# Designing an antibody against a MarR family regulator

The target is a MarR family transcriptional regulator from Alphaproteobacteria.

Target sequence: MVEDVVRSLGYATLGSRLKRIGEKLQAQTQELTEVLAGTDLPTPHNPVLAALDLHGPLSIGDLTRALGQSQPGVTRMVNRMKSDGLVEARPDEKDGRVSRISLTDAGTRLVAHLQSTLWPAAFIAVQDACAALEGPLLDQLAQLEDALADKPLSRRKPDEPLPPWNTLSRAPEKER

Starting antibody Fv, numbered sequentially along each chain: VH: EVQLVESGGGLVQPGGSLRLSCAASEFTVSKYPMSWVRQAPGKGLEWVSVIFVLGETHYADSVKGRFTISRDSSKNTLYLQMNSLRAEDTAVYYCARIKTPKRREYWGQGTLVTVSS VL: DIQMTQPPSPLFASVGDRVTITCRASQSVSKYLAWYQQKPGKAPKLLIYKASTLESGVPSRFSGSGSETEFTLTISSLQPDDFATYYCQQNDYGTYTFGQGTKVEIK

Backbone model:
């Protein structure tokens, strides 16, 4: 029987573990989208729609910051949403070379539909999945995000000789 | 096989009320978006109402305030309550299970409502 | 409600013809547009959804194109079974407005 090393190697594979949890949440949210909202809107487009609903028109740069994603990735999503008629671009009043992205009428109607179907259901379902967890998960995630931004892993070197890998990877169960 | 069967149509005077039923087999009505669509004799299709899985409803402007879509999970039945009926409400009324990404659309055979003095 | 406009009926055609039917929306509906076929005494049949996606079991001679306010249904080579009335429908989850229909009749 092959061991799940992403789980068993502790902090060494934390990045991989969070990534697969995120992918599972995204895939299960996609299923909810299809069942509850009756649409195949890609799950990553929901935060774009939410940001535009909350803040009104935003530049690509604003969206990149709001989503914490790469500019090429955000641009690709926005271009697809423009092609689908959900968003539109207009020159910014302050700098005509910057495009300001806003919801179209169709996009606004889709957001209203999602607010009545998918978004509350997904919130409740994810909250329920987290119900047995101890401690303030969302606060702890925010603290980890802040810690990584403040001091990258490359600046967190140990002062002592490195412990043997077998010592770290064979630590007691609760530390793994 | 999936089937939708409308009933409750008939002759009614203007200002009257009527409730249409749509009995479903082989699927659960409350787990799919459901719709009513009507067609006056010799005329085109006109959407009437929709109800989504979590209970959100929408209505055509022509029926808003007079018609109510609902469902009863224990009877696996979709309803259309029609109040303050007018001559222009005369039509064959269809129920439908609306297309979603992984589910096909199904329609009933329709039931005739005639609003006449 | 959004108005959906189709050309006047009837549209006369012969077997083998390429037939195009247009549909115009009074405001943008994104790609949330469907095409239906209806024959007398029958319930409508969904042909195309999301402007260009064929429903399962629909012959490949049917195709759809367009976005926002202008849409087209194309029958590449009309067959005898294709003489029917065709409706466009906007279905953007808030309203589900049909066009008035276009009847395709034998020439």
């Amino acid at each position: 029987m092959v061991e799940d090393v992403v789980r068993s190697l502790g902090y060494a594979t934390l990045g991989s573990r969070l990534k697969r949890i995120g992918e599972k949440l995204q895939a299960q949210t996609q299923e909810l989208t299809e069942v509850l909202a009756g649409t195949d809107l890609p799950t990553p487009h929901n935060p774009v729609l939410a940001a535009l609903d909350l803040h009104g028109p935003l530049s690509i740069g604003d969206l990149t910051r709001a989503l914490g994603q790469s500019q090429p990735g955000v641009t690709r999503m926005v271009n697809r949403m423009k092609s689908d008629g959900l968003v539109e671009a207009r020159p910014d009043e302050k700098d005509g070379r910057v495009s300001r992205i806003s919801l179209t009428d169709a996009g606004t109607r889709l957001v209203a539909h999602l607010q009545s179907t998918l978004w509350p259901a997904a919130f409740i379902a994810v909250q329920d999945a987290c119900a047995a967890l101890e401690g303030p998960l969302l606060d702890q995630l925010a603290q980890l995000e802040d810690a990584l931004a403040d001091k990258p892993l490359s600046r967190r070197k140990p002062d002592e000789p490195l412990p043997p890998w077998n010592t770290l990877s064979r630590a007691p169960e609760k530390e793994r | 096989e999936v089937q939708l069967v409308e009933s409750g149509g008939g002759l009614v005077q203007p200002g009257g009320s009527l409730r249409l039923s749509c009995a479903a087999s082989e699927f659960t009505v409350s787990k799919y978006p459901m719709s009513w669509v009507r067609q006056a004799p010799g005329k085109g299709l006109e959407w009437v109402s929709v109800i989504f899985v979590l209970g959100e409803t929408h209505y055509a402007d022509s029926v808003k305030g007079r018609f109510t879509i609902s469902r009863d999970s224990s009877k696996n039945t979709l309803y259309l309550q029609m109040n303050s009926l007018r001559a222009e409400d005369t039509a064959v009324y269809y129920c439908a299970r609306i297309k979603t990404p992984k589910r096909r659309e199904y329609w009933g055979q329709g039931t005739l409502v005639t609003v006449s003095s | 409600d959004i108005q959906m406009t189709q050309p006047p009926s009837p549209l006369f055609a012969s077997v083998g013809d390429r037939v195009t039917i247009t549909c115009r929306a009074s405001q943008s509906v994104s790609k949330y547009l469907a095409w239906y076929q209806q024959k007398p005494g029958k319930a409508p049949k969904l042909l195309i959804y999301k402007a260009s996606t064929l429903e399962s079991g629909v012959p490949s001679r049917f195709s759809g194109s367009g976005s926002e306010t202008e849409f087209t249904l194309t029958i590449s080579s009309l067959q005898p079974d294709d003489f029917a009335t065709y409706y466009c429908q906007q279905n953007d989850y808030g309203t589900y407005t049909f066009g008035q229909g276009t009847k395709v009749e034998i020439k």

Every structure and binding effect described here is computed rather than measured.

## Light-chain CDR-L3 and CDR-L1

Problem: Light-chain Tyr93Phe removes the hydroxyl from a residue that hydrogen-bonds to target Thr39 and the Gly38 backbone and rests against Leu110 and His113. Is this variant a predicted improvement over the starting design?

Solution: No, it is a large step backward. The model cannot place the antibody reliably, which suggests that the hydrogen bonds help anchor the loop in this setting.

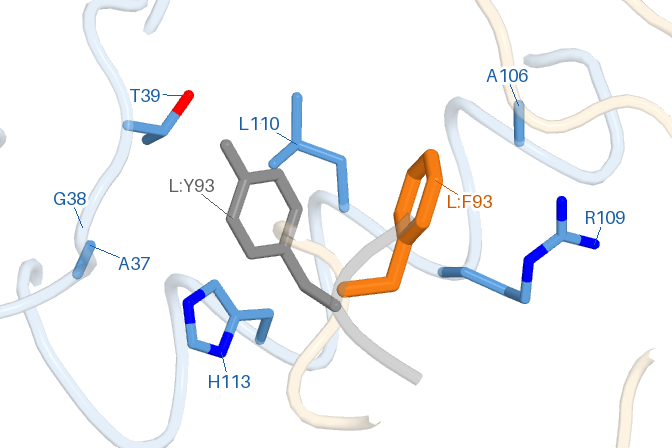
Light-chain Tyr93Phe near target Gly38, Thr39 and His113, with the old side chain gray, the new one orange and target residues blue. Throughout, dashed lines are the polar contacts of just the one model drawn; the text follows the consensus of the predictions, so the two can differ.

Problem: Light-chain Asp92Gln neutralizes a residue that forms a salt bridge with target Arg109. Does it show enhanced predicted affinity over the starting design?

Solution: No, greatly diminished. No dependable complex emerges, perhaps because glutamine gives up the charge pairing without supplying a substitute.

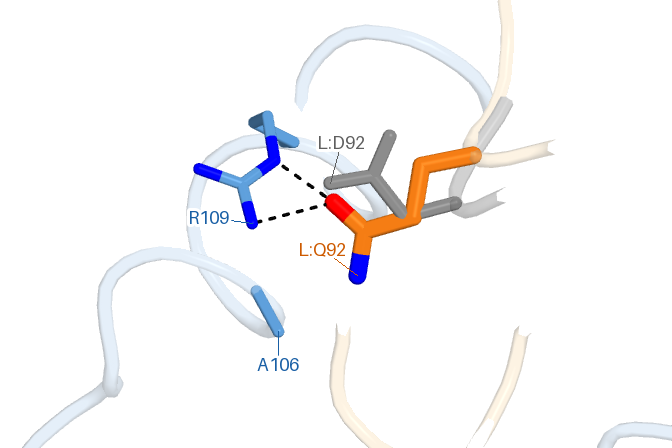
Light-chain Asp92Gln beside target Ala106 and Arg109.

Problem: Light-chain Ser30Gly removes a side chain that hydrogen-bonds to the target's Asp84 backbone and touches Gly85. How does its predicted affinity compare with the starting design's?

Solution: It outperforms the start and becomes the best design so far. Glycine only grazes target Asp84, Gly85 and Ala106, so contacts do not explain the gain; backbone freedom might.

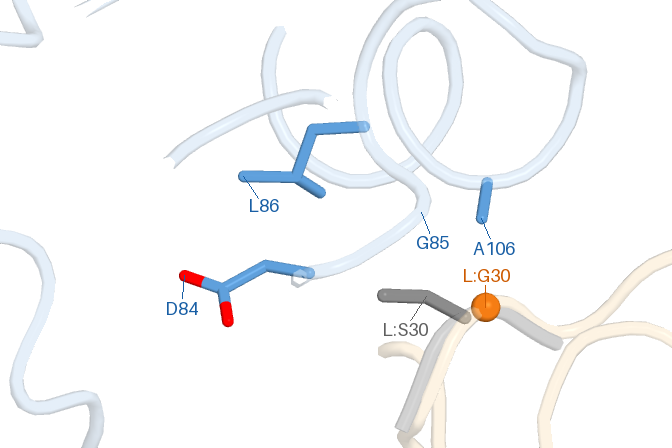
Light-chain Ser30Gly near target Asp84, Gly85 and Ala106.

Problem: Light-chain Tyr93Ala removes the ring and hydroxyl that engage target Gly38, Thr39, Leu110 and His113. Is it a predicted improvement over the best design so far?

Solution: No, it is a major setback, with no trustworthy placement. A methyl group probably cannot fill the space the ring occupies.

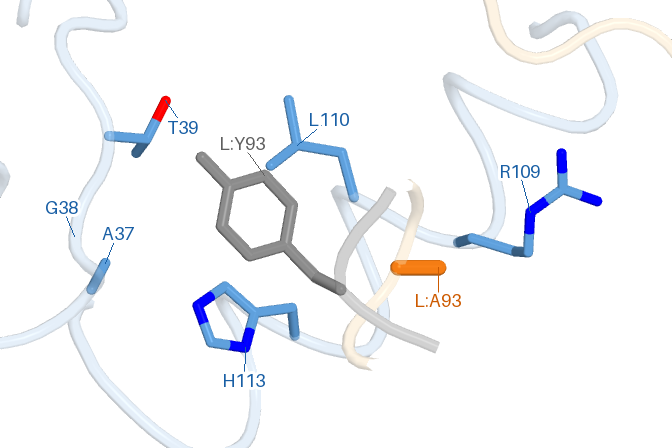
Light-chain Tyr93Ala, laid onto the earlier design's pose, near target Thr39, Leu110 and His113.

## The heavy-chain loops and their light-chain neighbours

Problem: This variant combines heavy-chain Ile98Leu with light-chain Gly30Ser and Lys31Arg. The isoleucine has no lasting target contact, the glycine skims the surface, and the lysine lies against target Asp84. Is predicted affinity enhanced?

Solution: No, it is sharply diminished, and the binding mode is uncertain. Restoring serine undoes an earlier gain, though the other replacements may also contribute.

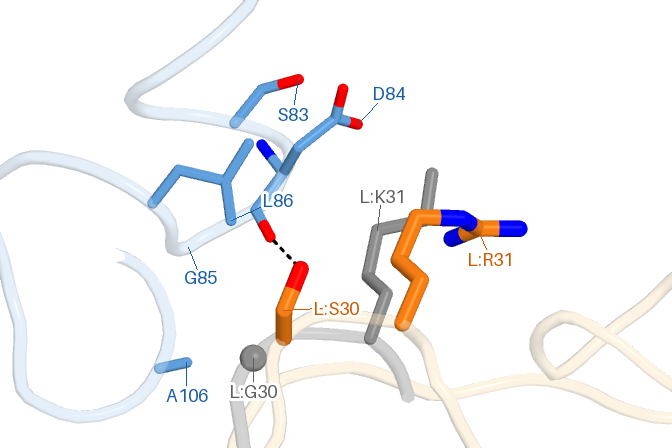
Light-chain Gly30Ser and Lys31Arg near target Ser83, Asp84 and Gly85.

Problem: Heavy-chain Pro101Ala alters a CDR-H3 residue nestled against target Glu34, Gly38, Thr39 and Asp40. How does its modelled affinity compare with the best design so far?

Solution: It falls far short, and no reliable complex forms. Proline likely both stiffens the antibody loop and fits this stretch of the target.

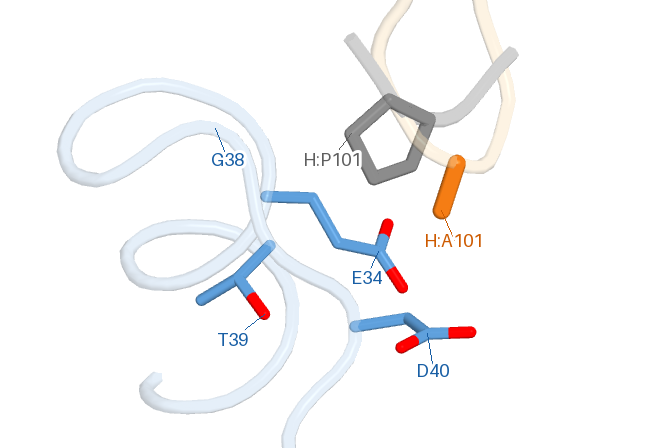
Heavy-chain Pro101Ala beside target Glu34, Gly38, Thr39 and Asp40.

Problem: Heavy-chain Phe52Tyr changes a ring touching target His113, while light-chain Asp92Gln and Tyr93Arg change the partners of target Arg109 and the Thr39 and Leu110 patch. Is this a predicted improvement?

Solution: No, it is a long step backward, without a credible pose. Asp92Gln already fares badly alone, and arginine may suit the partly nonpolar patch poorly, but the effects cannot be separated.

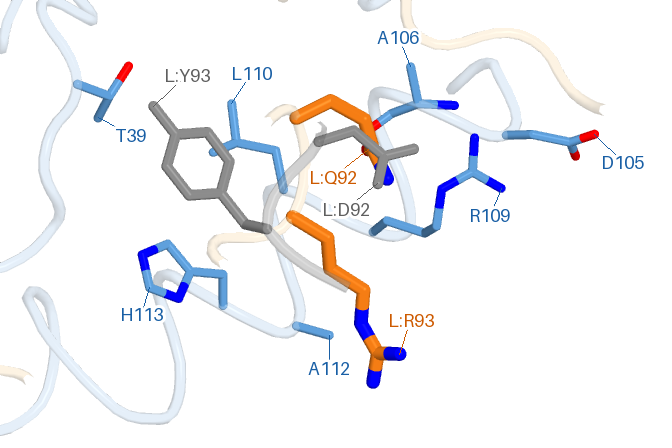
Light-chain Tyr93Arg and Asp92Gln near target Arg109, Leu110 and His113.

Problem: Light-chain Tyr32Glu puts an acid in place of a ring that leans on target Leu86. Is computed affinity enhanced?

Solution: No, diminished. Glutamate makes no persistent contact, although heavy-chain Glu56 gains a hydrogen bond to target Ser116. A carboxylate is presumably a poor partner for leucine.

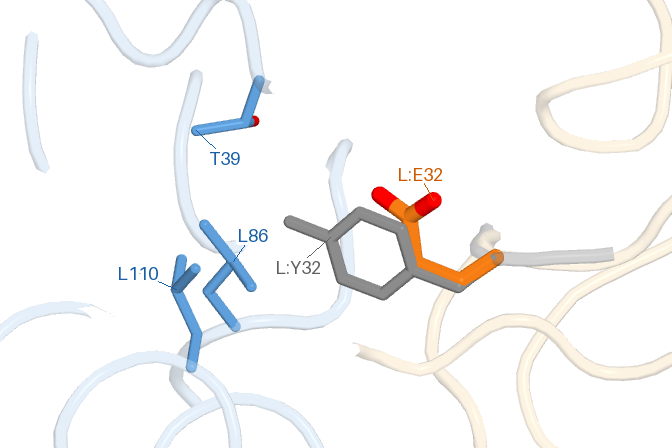
Light-chain Tyr32Glu near target Thr39, Leu86 and Leu110.

Problem: Light-chain Ser28Thr, Gly30Phe and Tyr32Leu alter, respectively, a backbone hydrogen-bond partner of target Arg109, a glancing contact near Gly85 and the ring against Leu86. How does predicted affinity compare?

Solution: It falls well below the best design so far, and the pose is unresolved. Phenylalanine may crowd a position where glycine does well, though this variant does not isolate it.

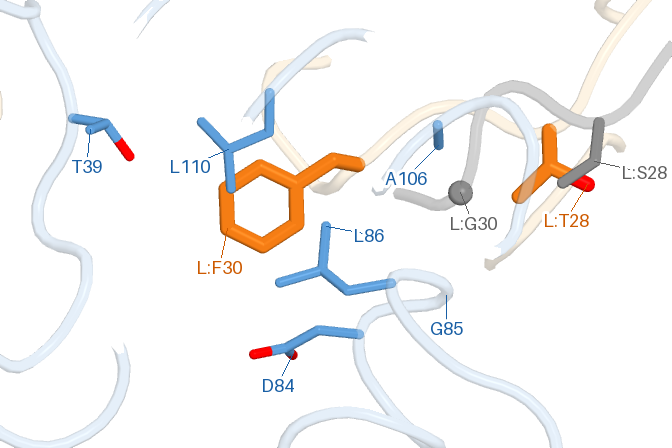
Light-chain Gly30Phe and Ser28Thr near target Asp84, Gly85 and Ala106.

Problem: Heavy-chain Phe52Ile exchanges the CDR-H2 ring against target His113 for a branched side chain. Is it a predicted improvement?

Solution: No, it is a large step backward, leaving the docking in doubt. The histidine seems to favor a flat partner over one that is merely hydrophobic.

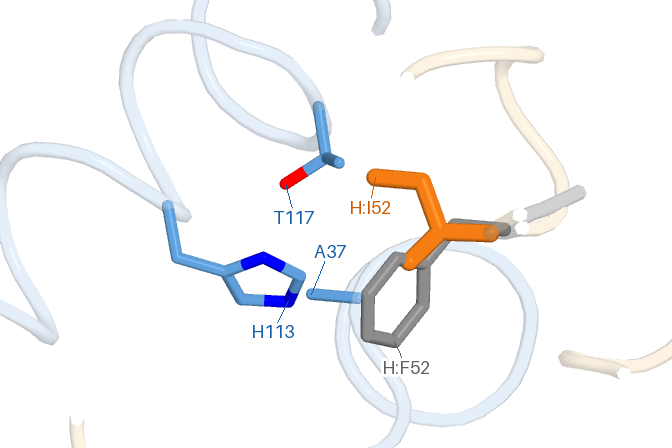
Heavy-chain Phe52Ile, laid onto the earlier design's pose, near target Ala37, His113 and Thr117.

Problem: Light-chain Ser28Gln, Val29Glu and Tyr32Val come together. The serine shares a backbone hydrogen bond with target Arg109, the valine brushes Ala106 and Arg109, and the tyrosine meets Leu86. Is predicted affinity enhanced?

Solution: No, much diminished, with no convincing arrangement. The new charge could distort CDR-L1, or the lost ring could uncover target Leu86; neither cause is established.

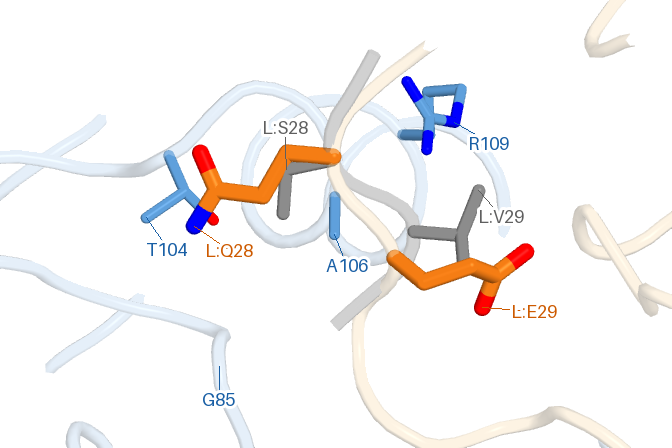
Light-chain Ser28Gln and Val29Glu near target Ala106 and Arg109.

Problem: Heavy-chain Pro33Ile, at a CDR-H1 position with no stable contact, joins light-chain Asp92Ser and Tyr93Phe. These two remove the salt bridge to target Arg109 and the hydroxyl bonded to Gly38 and Thr39. How does predicted affinity compare?

Solution: It outperforms the best design so far, and all three replacements carry forward. Light-chain Ser92 hydrogen-bonds to target Arg109, including through backbone, and light-chain Phe93 sits against Arg109, Leu110 and His113. Heavy-chain Ile33 lightly brushes target Val35, Ala37 and Gly38.

Elsewhere, heavy-chain Val53 reaches target Val35, and heavy-chain Glu56 and Thr100 gain hydrogen bonds to target Ser116 and Glu34. Some contacts disappear, including the salt bridge from heavy-chain Lys102 to target Glu34. Because Tyr93Phe alone does badly in the starting design, its effect apparently depends on its surroundings, and no single replacement earns the credit.

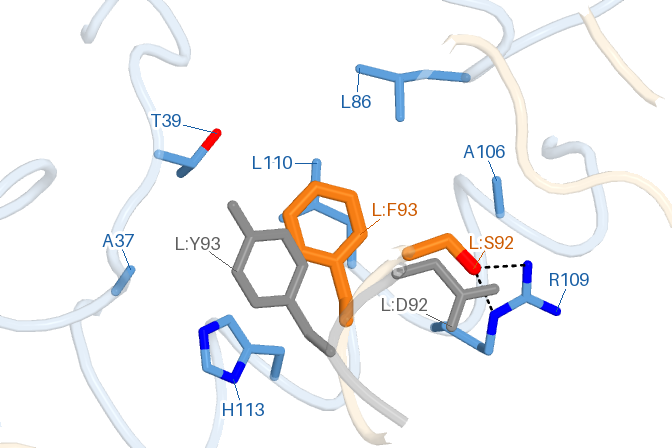
Light-chain Tyr93Phe and Asp92Ser near target Arg109, Leu110 and His113.

## Around target Ala37 and His113

Problem: Heavy-chain Ile33Trp enlarges the residue just reaching target Val35, Ala37 and Gly38. Is it a predicted improvement over the best design so far?

Solution: No, it is a step backward. Tryptophan presses against target Ala37, Gly38 and His113, but heavy-chain Thr100 loses target Glu34, and light-chain Lys50 loses its salt bridge to target Asp84. The added bulk may shift the whole interface.

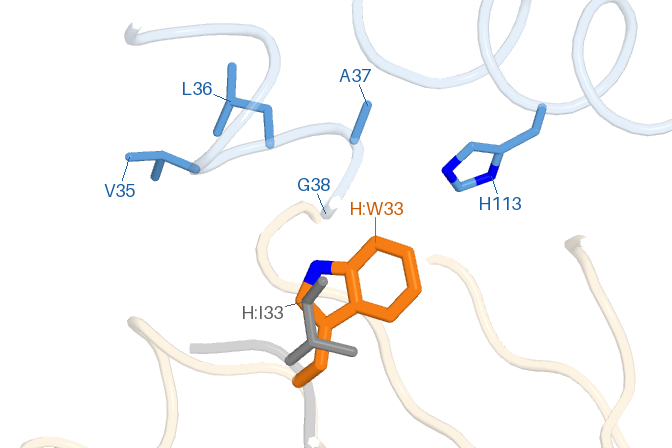
Heavy-chain Ile33Trp near target Ala37, Gly38 and His113.

Problem: Heavy-chain Glu56Val removes an acid that hydrogen-bonds to target Ser116. Does this variant show enhanced predicted affinity?

Solution: Yes, enhanced, and the replacement is kept. Valine fits against target Ser116 and Thr117, while light-chain Phe93 also reaches target Leu86. Compact nonpolar contact may be worth more here than a hydrogen bond that competes with water.

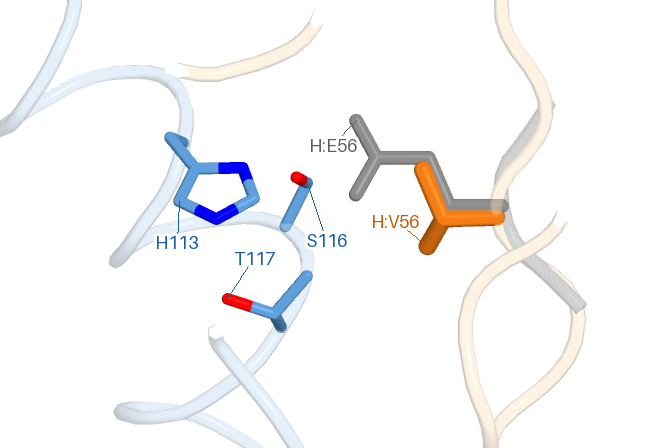
Heavy-chain Glu56Val beside target His113, Ser116 and Thr117.

Problem: Heavy-chain Ile33Val shortens the side chain skimming target Val35, Ala37 and Gly38. How does its predicted affinity compare with the best design so far?

Solution: It matches closely, and isoleucine stays. Valine has no consistent contact. Target Glu34 trades hydrogen bonds with heavy-chain Thr100 and Lys102 for a salt bridge with that lysine, and heavy-chain Pro101 regains target Gly38, so the changes may cancel.

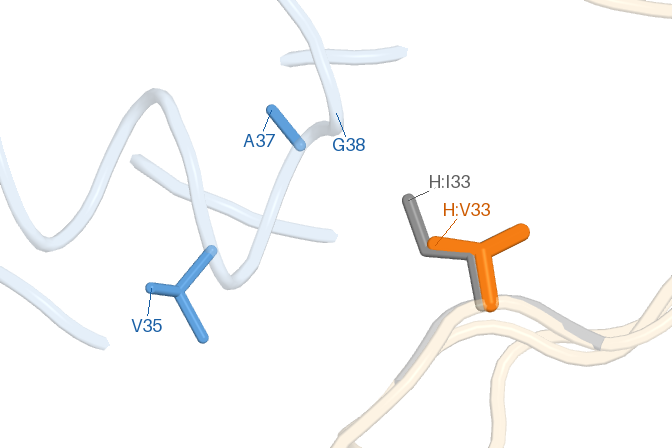
Heavy-chain Ile33Val near target Val35, Ala37 and Gly38.

Problem: Light-chain Phe93His puts a smaller, polar ring where phenylalanine touches target Leu86, Arg109, Leu110 and His113. Is it a predicted improvement?

Solution: No, it is a large step backward. Histidine retains only target Arg109, light-chain Ser92 loses its hydrogen bonds to that residue, and light-chain Lys50 loses its salt bridge to target Asp84. The two leucines probably favor a larger, less polar ring.

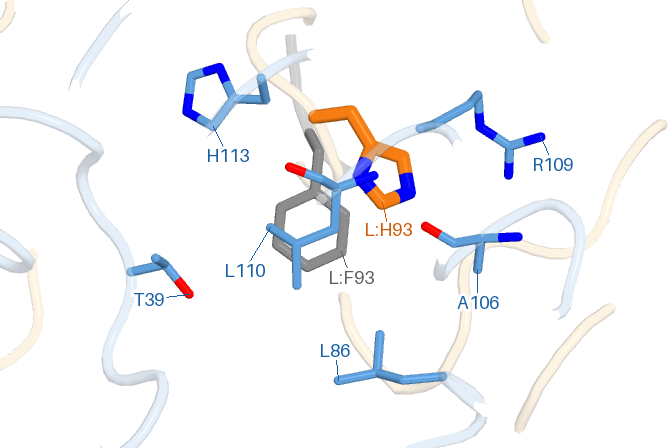
Light-chain Phe93His near target Leu86, Arg109, Leu110 and His113.

## The whole interface

The best design overall carries heavy-chain Pro33Ile and Glu56Val with light-chain Ser30Gly, Asp92Ser and Tyr93Phe. It is predicted to bind far better than the start, through a confidently modelled interface.

Final sequence: VH: EVQLVESGGGLVQPGGSLRLSCAASEFTVSKYIMSWVRQAPGKGLEWVSVIFVLGVTHYADSVKGRFTISRDSSKNTLYLQMNSLRAEDTAVYYCARIKTPKRREYWGQGTLVTVSS VL: DIQMTQPPSPLFASVGDRVTITCRASQSVGKYLAWYQQKPGKAPKLLIYKASTLESGVPSRFSGSGSETEFTLTISSLQPDDFATYYCQQNSFGTYTFGQGTKVEIK

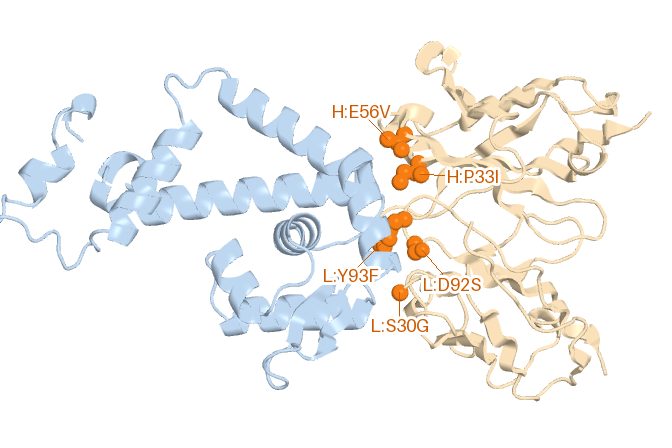
The final complex, with the target pale blue, the antibody pale orange and side chains that differ from the start as orange spheres.

The predictions favor aromatic rings at three positions: light-chain 93 against target Leu110 and its neighbours, light-chain 32 against target Leu86, and heavy-chain 52 against target His113. They also favor proline at heavy-chain 101 beside the target's Thr39 loop, valine at heavy-chain 56, glycine at light-chain 30, and a modest aliphatic side chain at heavy-chain 33. Target Arg109 is best served by a short polar partner at light-chain 92, either aspartate alongside Tyr93 or serine alongside Phe93 and heavy-chain Ile33.

They disfavor glutamine at light-chain 92, alanine or histidine at light-chain 93, an acid facing target Leu86, and bulk at heavy-chain 33 that adds local contacts while others are lost.